# Tuning a nanobody against a bacterial nucleotidyltransferase domain

The target is a bacterial nucleotidyltransferase domain-containing protein, possibly a single domain of a longer chain.

Target sequence: MKRSNEHIKSKVKQILETVAPNARILLYGSRARGDAKSDSDWDLLVILNKEKIEPSDYELISYPIYELGWEIGEQFSVKLYSKAEWKKRSFTPFYKNVEREAVIL

The binding site is a largely helical surface bordered by strands and loops, and the binder is a nanobody of 119 residues.

Starting nanobody: QVKLQESGGGLVQPGGSLRLSCASSVPDVTILIAGWYRQAPGKQRELVAGILSNGNTYYADSVKGRFTISRDDAKNTVFLQMNSLTTEDTAVYYCNAEIWLDGEYYEYWGQGTQVTVSS

The two are predicted to dock like this:
């Protein structure tokens, strides 16, 4: 049975609320714009309320999402920043594209 | 400057085995997550196997029981042991990894190694 986009967003949100309860969670890219193909990645940005991320943050937060993708046959791309690290990128095209198109989960 | 280099591909008969290696060109990196993908002619690239830094693994149904992914972090190398090969396994195999470097992480892809299973 095919899973809906809303079901997938809900599962992602549920996982991230458990492992990163104070994080800002953004969907960007083609899945946020509405022009995704069936094989398009799910592009996720997770912003932690801390000064700097560490490898343990990536493991805690990103691994359950990648494991979900393996289980349900979806491709996830997780970008993890701290609030401070994200702010430093405010002049980049990537930052501007995300701010324009992202959907809060 | 990190590069991923695959090796170990080649021509093998059905039922045979190959071991693929994927090595980082730079020492002292931390490989967070790595995987092997493959792409047969005219098909989309598909995930074959994945491995996390905590040792958890994933295998596509088509390769379960035949392929084993492993890693040697001291050598910055990821392996794919491929046993009981069939012609359906013929493809270019790509290594992919997310690597922690200097307080950040980045995704890298290798250039691919050809695996051909033919009698």
């Amino acid at each position: 049975m095919k899973r809906s986009n809303e079901h997938i967003k809900s599962k992602v949100k549920q996982i991230l609320e458990t492992v990163a309860p104070n994080a800002r969670i953004l969907l960007y890219g083609s899945r946020a714009r509405g022009d995704a193909k069936s094989d398009s990645d799910w592009d996720l940005l997770v912003i932690l309320n801390k000064e700097k991320i560490e490898p343990s943050d990536y493991e805690l937060i990103s691994y359950p999402i990648y494991e979900l993708g393996w289980e349900i046959g979806e491709q996830f791309s997780v970008k993890l920043y701290s609030k401070a690290e994200w702010k430093k990128r405010s002049f980049t095209p990537f930052y501007k594209n995300v701010e324009r198109e992202a959907v809060i989960l | 400057q990190v590069k991923l280099q695959e090796s170990g591909g080649g021509l093998v008969q059905p039922g045979g085995s190959l071991r693929l290696s994927c090595a980082s060109s730079v020492p002292d990196v931390t490989i967070l997550i790595a995987g092997w993908y493959r792409q047969a002619p005219g098909k989309q690239r598909e995930l074959v196997a994945g491995i996390l830094s905590n040792g958890n693994t994933y295998y596509a149904d088509s390769v379960k029981g035949r392929f084993t992914i492993s890693r040697d972090d001291a050598k910055n190398t990821v392996f794919l042991q491929m046993n009981s090969l069939t012609t359906e396994d013929t493809a270019v195999y790509y290594c992919n990894a997310e690597i922690w470097l200097d307080g950040e992480y980045y995704e890298y892809w290798g250039q691919g190694t050809q695996v051909t299973v033919s009698s």

The target's helical face displays the aromatic residues Y58, Y63, Y66 and W70 alongside the acidic E59 and E67. Nearby, Q75, S77, K79 and Y81 lie along a strand. Numbering runs sequentially along each chain and follows no antibody scheme. Both chains have a Y58.

All structures and outcomes here are computed predictions, so experiments might show something different. Each variant is built on the baseline, the best design so far, and compared with it.

## 1. V29L

Does the V29L variant hold on to the target more tightly? Seemingly not; its predicted grip loosens. Binder position 29 lies in CDR1, and neither valine nor leucine makes steady contact there. Elsewhere, binder E98 stops packing against target Y58, and binder Y105 loses touch with target I53 and the V78 backbone. The larger side chain may act indirectly, through the shape of the loops. The starting design remains the baseline.

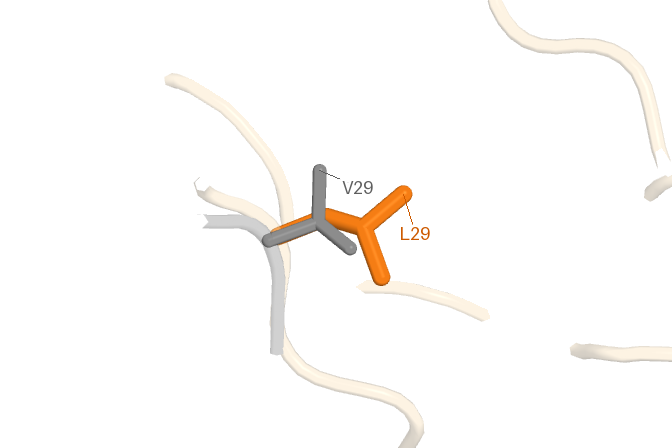
V29L is shown with the old side chain in gray and the new in orange, while target residues, blue in these close-ups, are too distant to appear. The close-ups each come from a single predicted structure, whose polar contacts are dashed; only those that persist from model to model count as bonds in the text.

## 2. L52I, E104P and Y105E

Is the variant combining L52I, E104P and Y105E affinity-enhancing, affinity-reducing or neutral? It is predicted to be strongly affinity-reducing. In the baseline, L52 in CDR2 rests against target Y63, E67 and W70. In CDR3, E104 forms a salt bridge with target R89, and Y105 lies against target I53, Y58, K79 and L80. The variant cannot be placed reliably on the target, so its contacts are unknown and no single mutation can be blamed. All three are dropped.

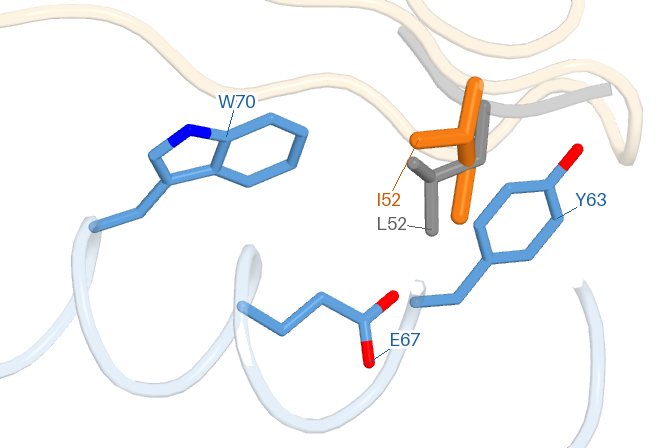
L52I is shown with target Y63, E67 and W70.

## 3. E98V

Is the E98V variant likely to gain or lose affinity? It is predicted to gain. The glutamate in CDR3 hydrogen bonds to target Y58 and Y66 and packs against the former, whereas valine packs against both. A small nonpolar group plausibly suits these rings better than a charge that is costly to shield from water. Binder I33 also trades target Y58 for Y63, and framework Y37 picks up target W70 and Q75. E98V joins the baseline.

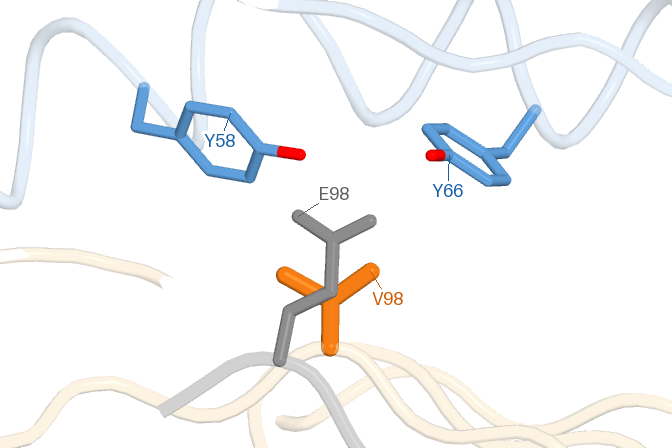
E98V is shown with target Y58 and Y66.

## 4. Y58L

What's the binding verdict on Y58L in the nanobody? Unfavorable: weaker predicted binding. This CDR2 tyrosine leans on target W70. Leucine keeps that contact and also touches target E71, so the contacts alone do not explain the decline. An aromatic ring may simply be a better partner for the flat face of tryptophan. The tyrosine stays.

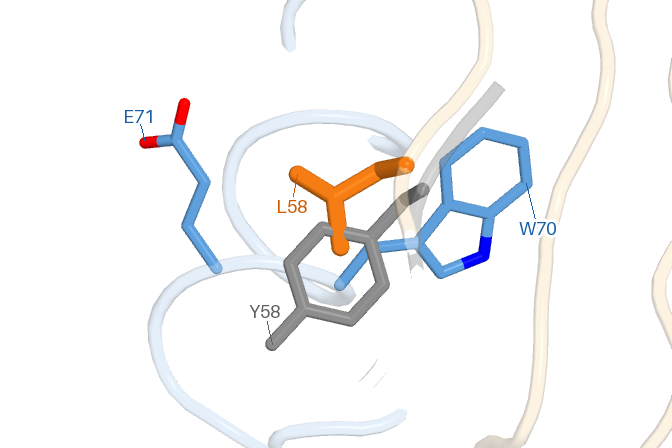
Binder Y58L appears beside target W70 and E71.

## 5. Y58V

Suppose someone swapped in Y58V at the same binder position. Would that be an upgrade? No, a predicted downgrade. Valine still reaches target W70, while binder W100 gains contact with target I53 and binder L32 stops packing against target Y63. With both aliphatic replacements falling short, the tyrosine's ring, its hydroxyl or both probably matter. The baseline is unchanged.

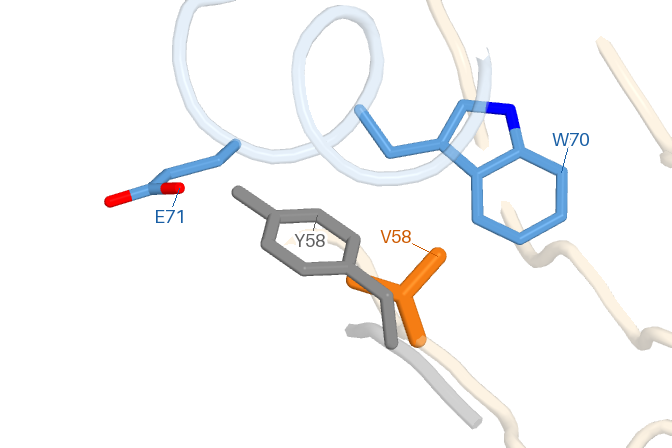
Binder Y58V appears beside target W70 and E71.

## 6. L32F

Does L32F give the nanobody a tighter hold? Seemingly not; the modelled grip stays similar. In CDR1, leucine lies against target Y58 and Y63, and phenylalanine lies against target P55 and Y63. The hydrogen bond from this residue's backbone to Y63 survives. Exchanging one nonpolar contact for another appears to be an even trade, and the baseline keeps leucine.

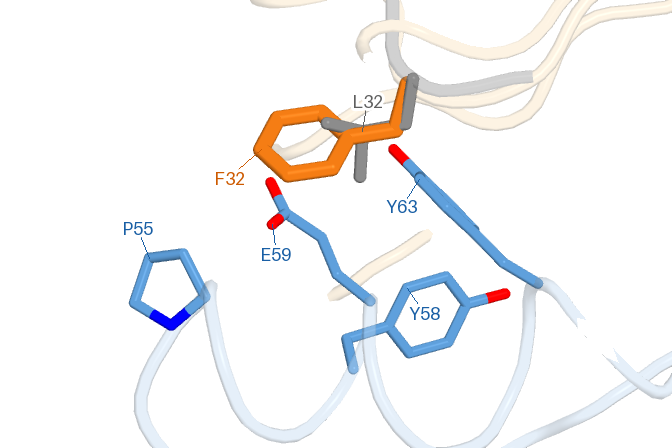
L32F is shown among target P55, Y58, E59 and Y63.

## 7. L52S

How should L52S be classified: affinity-enhancing, affinity-reducing or neutral? Affinity-reducing, according to the prediction. Leucine spans target Y63, E67 and W70, but the short, polar serine touches only Y63. Binder L32 also loses its packing and backbone hydrogen bond with that tyrosine. New contacts, including a hydrogen bond from binder S53 to target E59, apparently fail to make up for the lost nonpolar coverage. Leucine is retained.

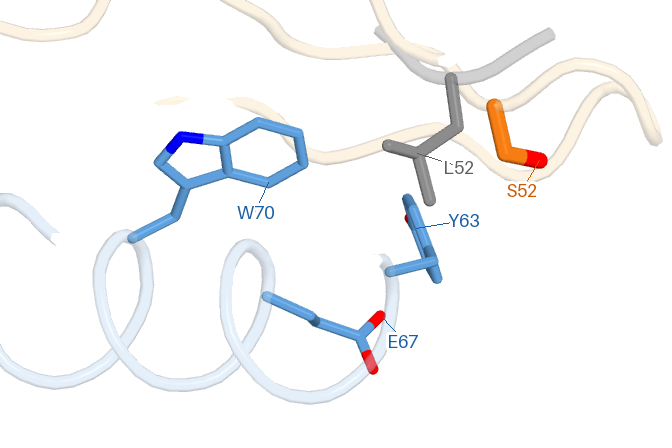
L52S is shown with target Y63, E67 and W70.

## 8. I33Y

Should we expect I33Y to gain or lose affinity? It is expected to lose. This CDR1 isoleucine nestles among target Y63, Y66 and W70, whereas tyrosine contacts only Y66 and W70. Hydrogen bonds from binder Y37 to target W70 and from binder E107 to target S77 also disappear. The ring may be too bulky for this aromatic cluster, shifting the surrounding interface. The mutation is set aside.

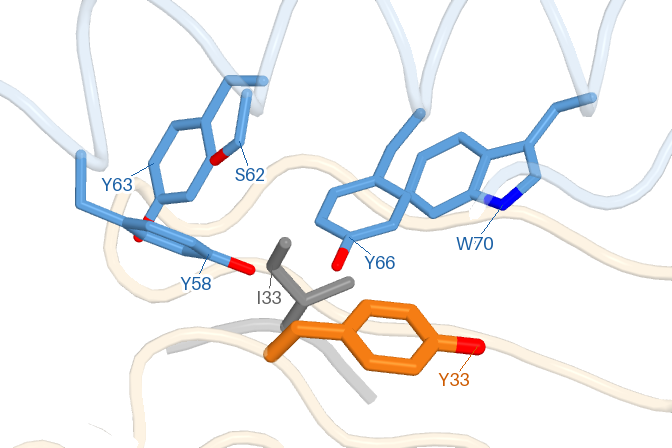
I33Y is shown among target Y58, S62, Y63, Y66 and W70.

## 9. S53G

What's the verdict on S53G? Indifferent: no real change in predicted binding. The CDR2 serine hydrogen bonds to target Y63, and glycine bonds to the same residue through its backbone. Binder L32 stops packing against Y63, at no evident net cost. The serine hydroxyl therefore looks dispensable, but removing it brings no advantage and the baseline stands.

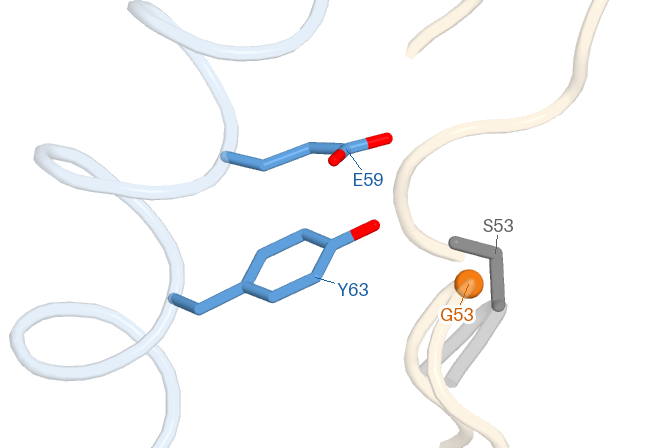
S53G appears beside target E59 and Y63.

## 10. L52W

Suppose L52W were swapped in. Would binding get an upgrade? No, the computed result is a downgrade. Tryptophan touches target Y63, E67 and W70 just as leucine does, but its neighbors rearrange. Binder N56 loses its hydrogen bond to target E67, binder L32 shifts its packing from target Y63 to E59, and binder S53 gains hydrogen bonds. Since both a smaller and a larger residue fare worse, position 52 seems to depend on a close fit. Leucine stays.

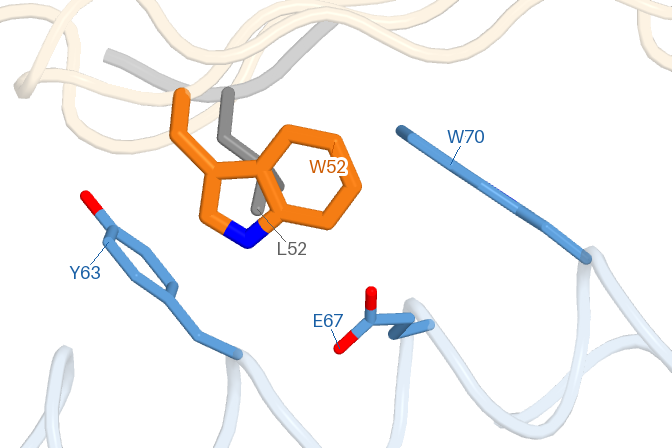
L52W is shown with target Y63, E67 and W70.

## 11. V98W

Does the V98W variant cling to the target more tightly? Seemingly not; its grip is predicted to loosen. Valine contacts target Y58 and Y66, while tryptophan keeps Y66 and exchanges Y58 for S77 on the strand. Binder Y105 also loses its contacts with target K79 and L80, though their importance cannot be judged from this variant. The large ring probably fits poorly where valine sits, and V98 is kept.

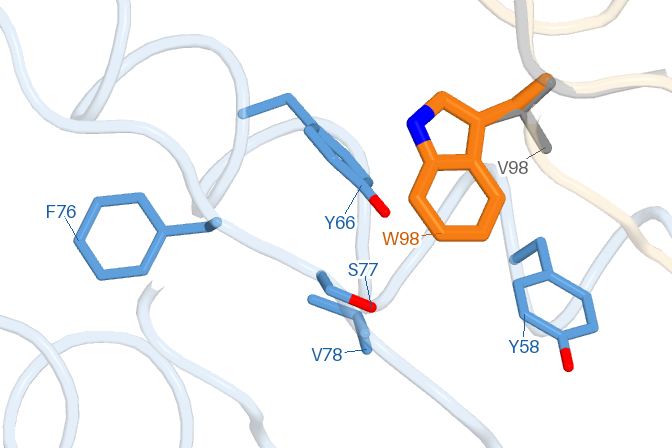
V98W is shown among target Y58, Y66, F76, S77 and V78.

## 12. V98I

Would you class V98I as affinity-enhancing, affinity-reducing or neutral? The prediction is neutral. Isoleucine keeps valine's contact with target Y58 but not with Y66. Framework contacts with target W70, Q75 and S38 fall away, while binder W100 gains target I53. Position 98 seems to tolerate a slightly longer branched side chain without profiting from it, so valine remains.

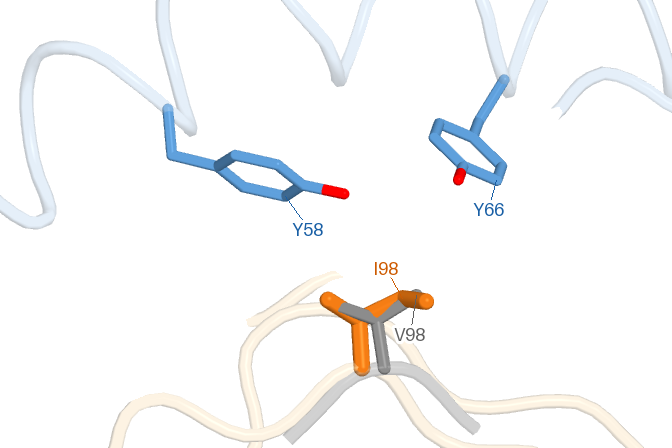
V98I is shown with target Y58 and Y66.

## 13. L32V

Is L32V likely to raise or lower affinity? Likely neither; predicted affinity holds. Valine still touches target Y63, but gives up leucine's backbone hydrogen bond to it and the packing against target Y58. Binder Y105 also parts from target K79 and L80. That these losses cost so little suggests that position 32 is forgiving and that Y105's strand contacts are not essential. The baseline is unchanged.

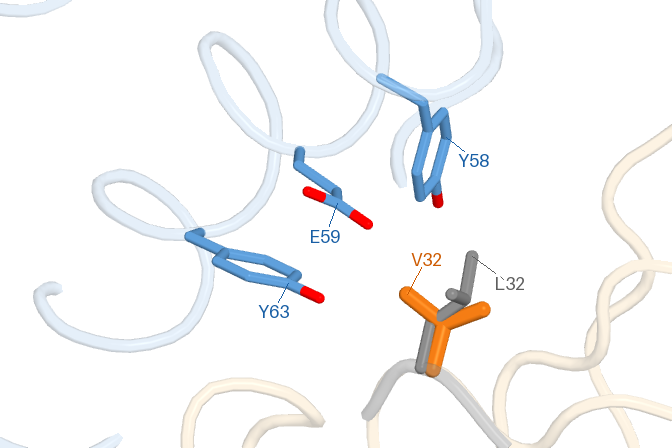
L32V appears beside target Y58, E59 and Y63.

## 14. S53E

What's the binding verdict on S53E? Indifferent: computed binding hardly changes. Serine's hydrogen bond to target Y63 goes, and the new glutamate lies near target E59, a like charge. Binder Y105 again loses target K79 and L80. These changes look unhelpful and do not explain the even result, although an exposed glutamate could have its repulsion softened by water. The mutation is not carried forward.

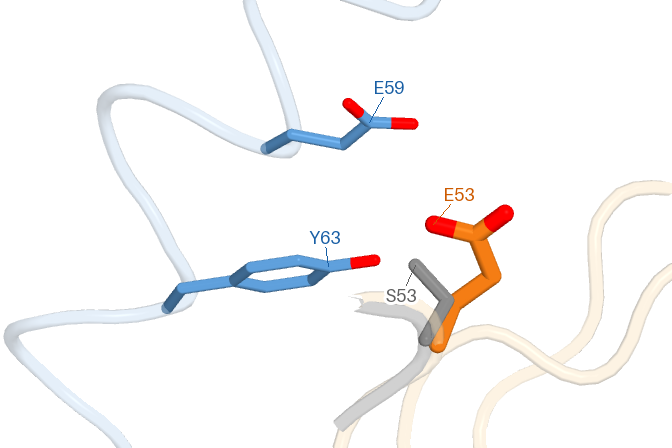
S53E appears beside target E59 and Y63.

## 15. S53V

Suppose the swap were S53V. Would that be an upgrade? No, it is modelled as a downgrade. Valine packs against target Y63 in place of serine's hydrogen bond, and no other contacts change. Losing that bond is unlikely to be the whole reason, because glutamate loses it too. Valine branches close to the backbone, which may sit awkwardly in this part of CDR2. The baseline stands.

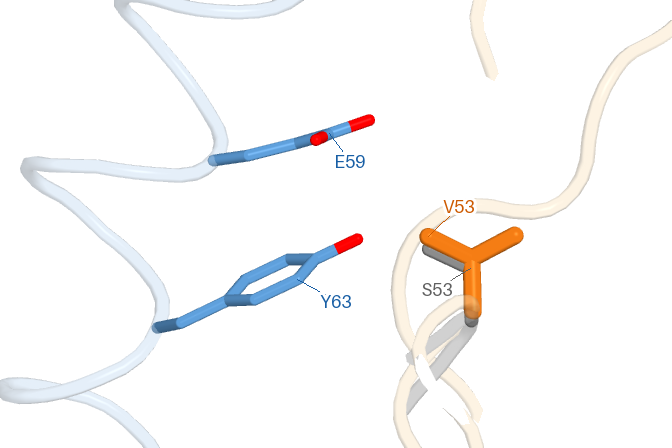
S53V appears beside target E59 and Y63.

## 16. I33W

Does I33W tighten the nanobody's hold? Seemingly not; the predicted grip becomes far looser. Of isoleucine's partners, target Y63, Y66 and W70, tryptophan retains only Y66. The neighboring binder L32 loses its packing and backbone hydrogen bond with Y63, and new CDR3 contacts with target I53 do not compensate. The penalty grows from tyrosine to tryptophan, which suggests that space at position 33 is limited. Isoleucine stays.

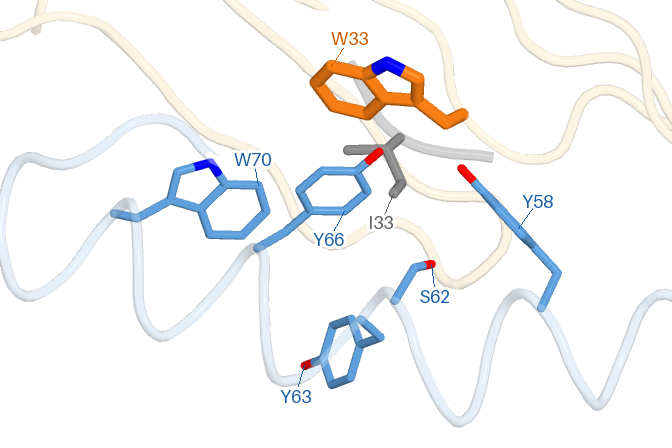
I33W is shown among target Y58, S62, Y63, Y66 and W70.

## 17. L52Q

Is L52Q affinity-enhancing, affinity-reducing or neutral? It is computed to be affinity-reducing. Glutamine keeps leucine's contacts with target Y63, E67 and W70, and adds hydrogen bonds to E67 and the Y63 backbone. Binder Y37, however, loses its hydrogen bond to target W70. A buried amide must give up its bonds to water, so the new ones may not repay the loss of leucine's nonpolar surface. The baseline keeps leucine.

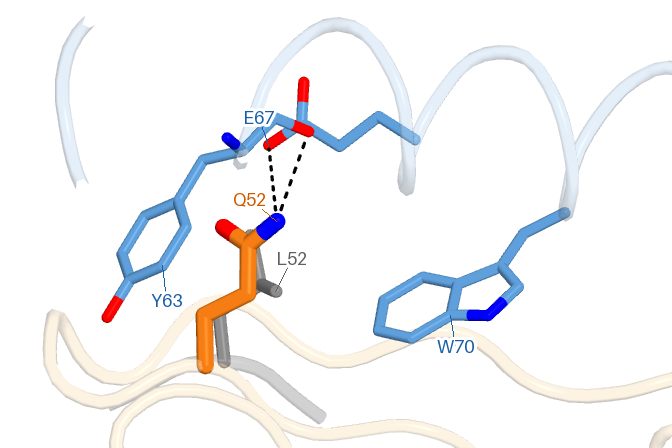
L52Q is shown with target Y63, E67 and W70.

## 18. Y105A

Is the Y105A variant likely to gain or lose affinity? It is expected to gain. The CDR3 tyrosine lies against target Y58, K79 and L80 and hydrogen bonds to the L80 backbone. Alanine keeps only Y58, but binder W100 now packs against target I53 and Y58, and binder E104 against target Y81. Removing the ring may let the rest of the loop settle more comfortably, so even a residue with many contacts can be worth trimming. Y105A joins E98V in the baseline.

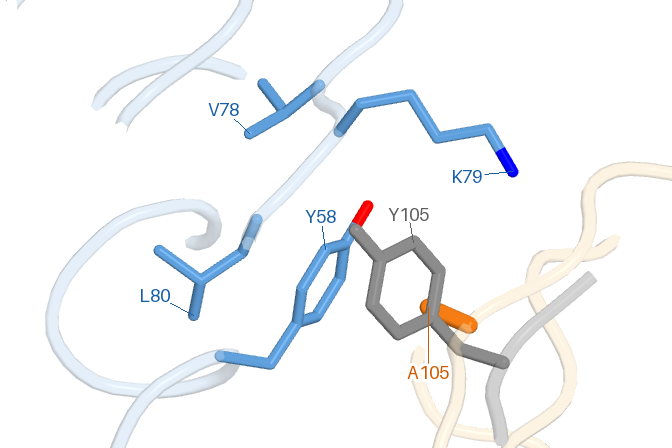
Y105A is shown among target Y58, V78, K79 and L80.

## 19. V29L, S53R and Y106N

What's the verdict on V29L, S53R and Y106N together? Favorable: stronger predicted binding. Where serine hydrogen bonds to target Y63, binder R53 does so through its backbone and adds a salt bridge to target E59. In CDR3, N106 replaces a tyrosine that has no steady contact, and it hydrogen bonds to target K79, as the backbone of binder A105 now does. Position 29 still has no lasting contact, and some packing is lost, including binder W100 against target Y58.

The new polar pairings are a plausible source of the gain, but no mutation can be credited separately. V29L is unfavorable by itself in the starting design and may be only a passenger here. All three are carried forward.

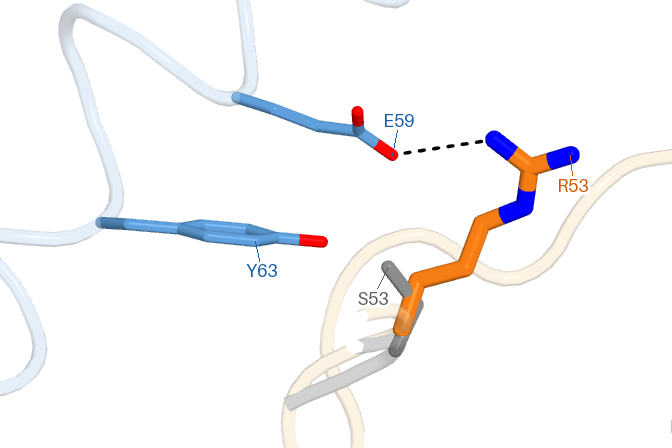
S53R appears beside target E59 and Y63.

## The resulting design

The best design carries V29L, S53R, E98V, Y105A and Y106N. It is predicted to bind far better than the starting nanobody, and its interface is modelled with confidence.

Final nanobody: QVKLQESGGGLVQPGGSLRLSCASSVPDLTILIAGWYRQAPGKQRELVAGILRNGNTYYADSVKGRFTISRDDAKNTVFLQMNSLTTEDTAVYYCNAVIWLDGEANEYWGQGTQVTVSS

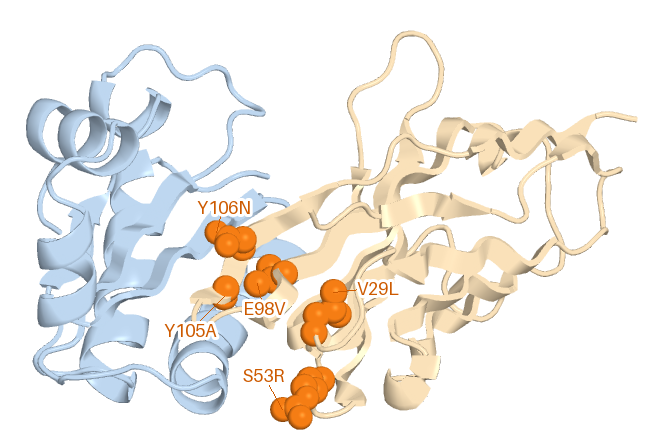
The whole final complex is shown with the target in pale blue, the binder in pale orange and the side chains that differ from the start as orange spheres.

## What this target wants from a binder

The predictions favor medium and small aliphatic side chains against the target's aromatic face. Binder I33 fits among target Y63, Y66 and W70, and binder L52 covers target Y63, E67 and W70. Binder V98 meets target Y58 and Y66, with isoleucine an acceptable substitute. The exception is binder Y58, which does better against target W70 than leucine or valine.

Around this core, the favored design has complementary polar partners. Binder R53 pairs with target E59, binder N56 with target E67, and binder E104, N106 and E107 with target R89, K79 and S77 respectively, though their individual worth is untested. In CDR3, alanine is preferred to tyrosine at 105, while W100 covers target I53, E54 and P55. Binder position 32 accepts leucine, phenylalanine or valine about equally.

The predictions argue against large rings at binder positions 33, 52 and 98, polar residues at 52, glutamate at 98 and valine at 53. Overall, they favor a side chain whose size and polarity match its surroundings over one that merely adds contacts.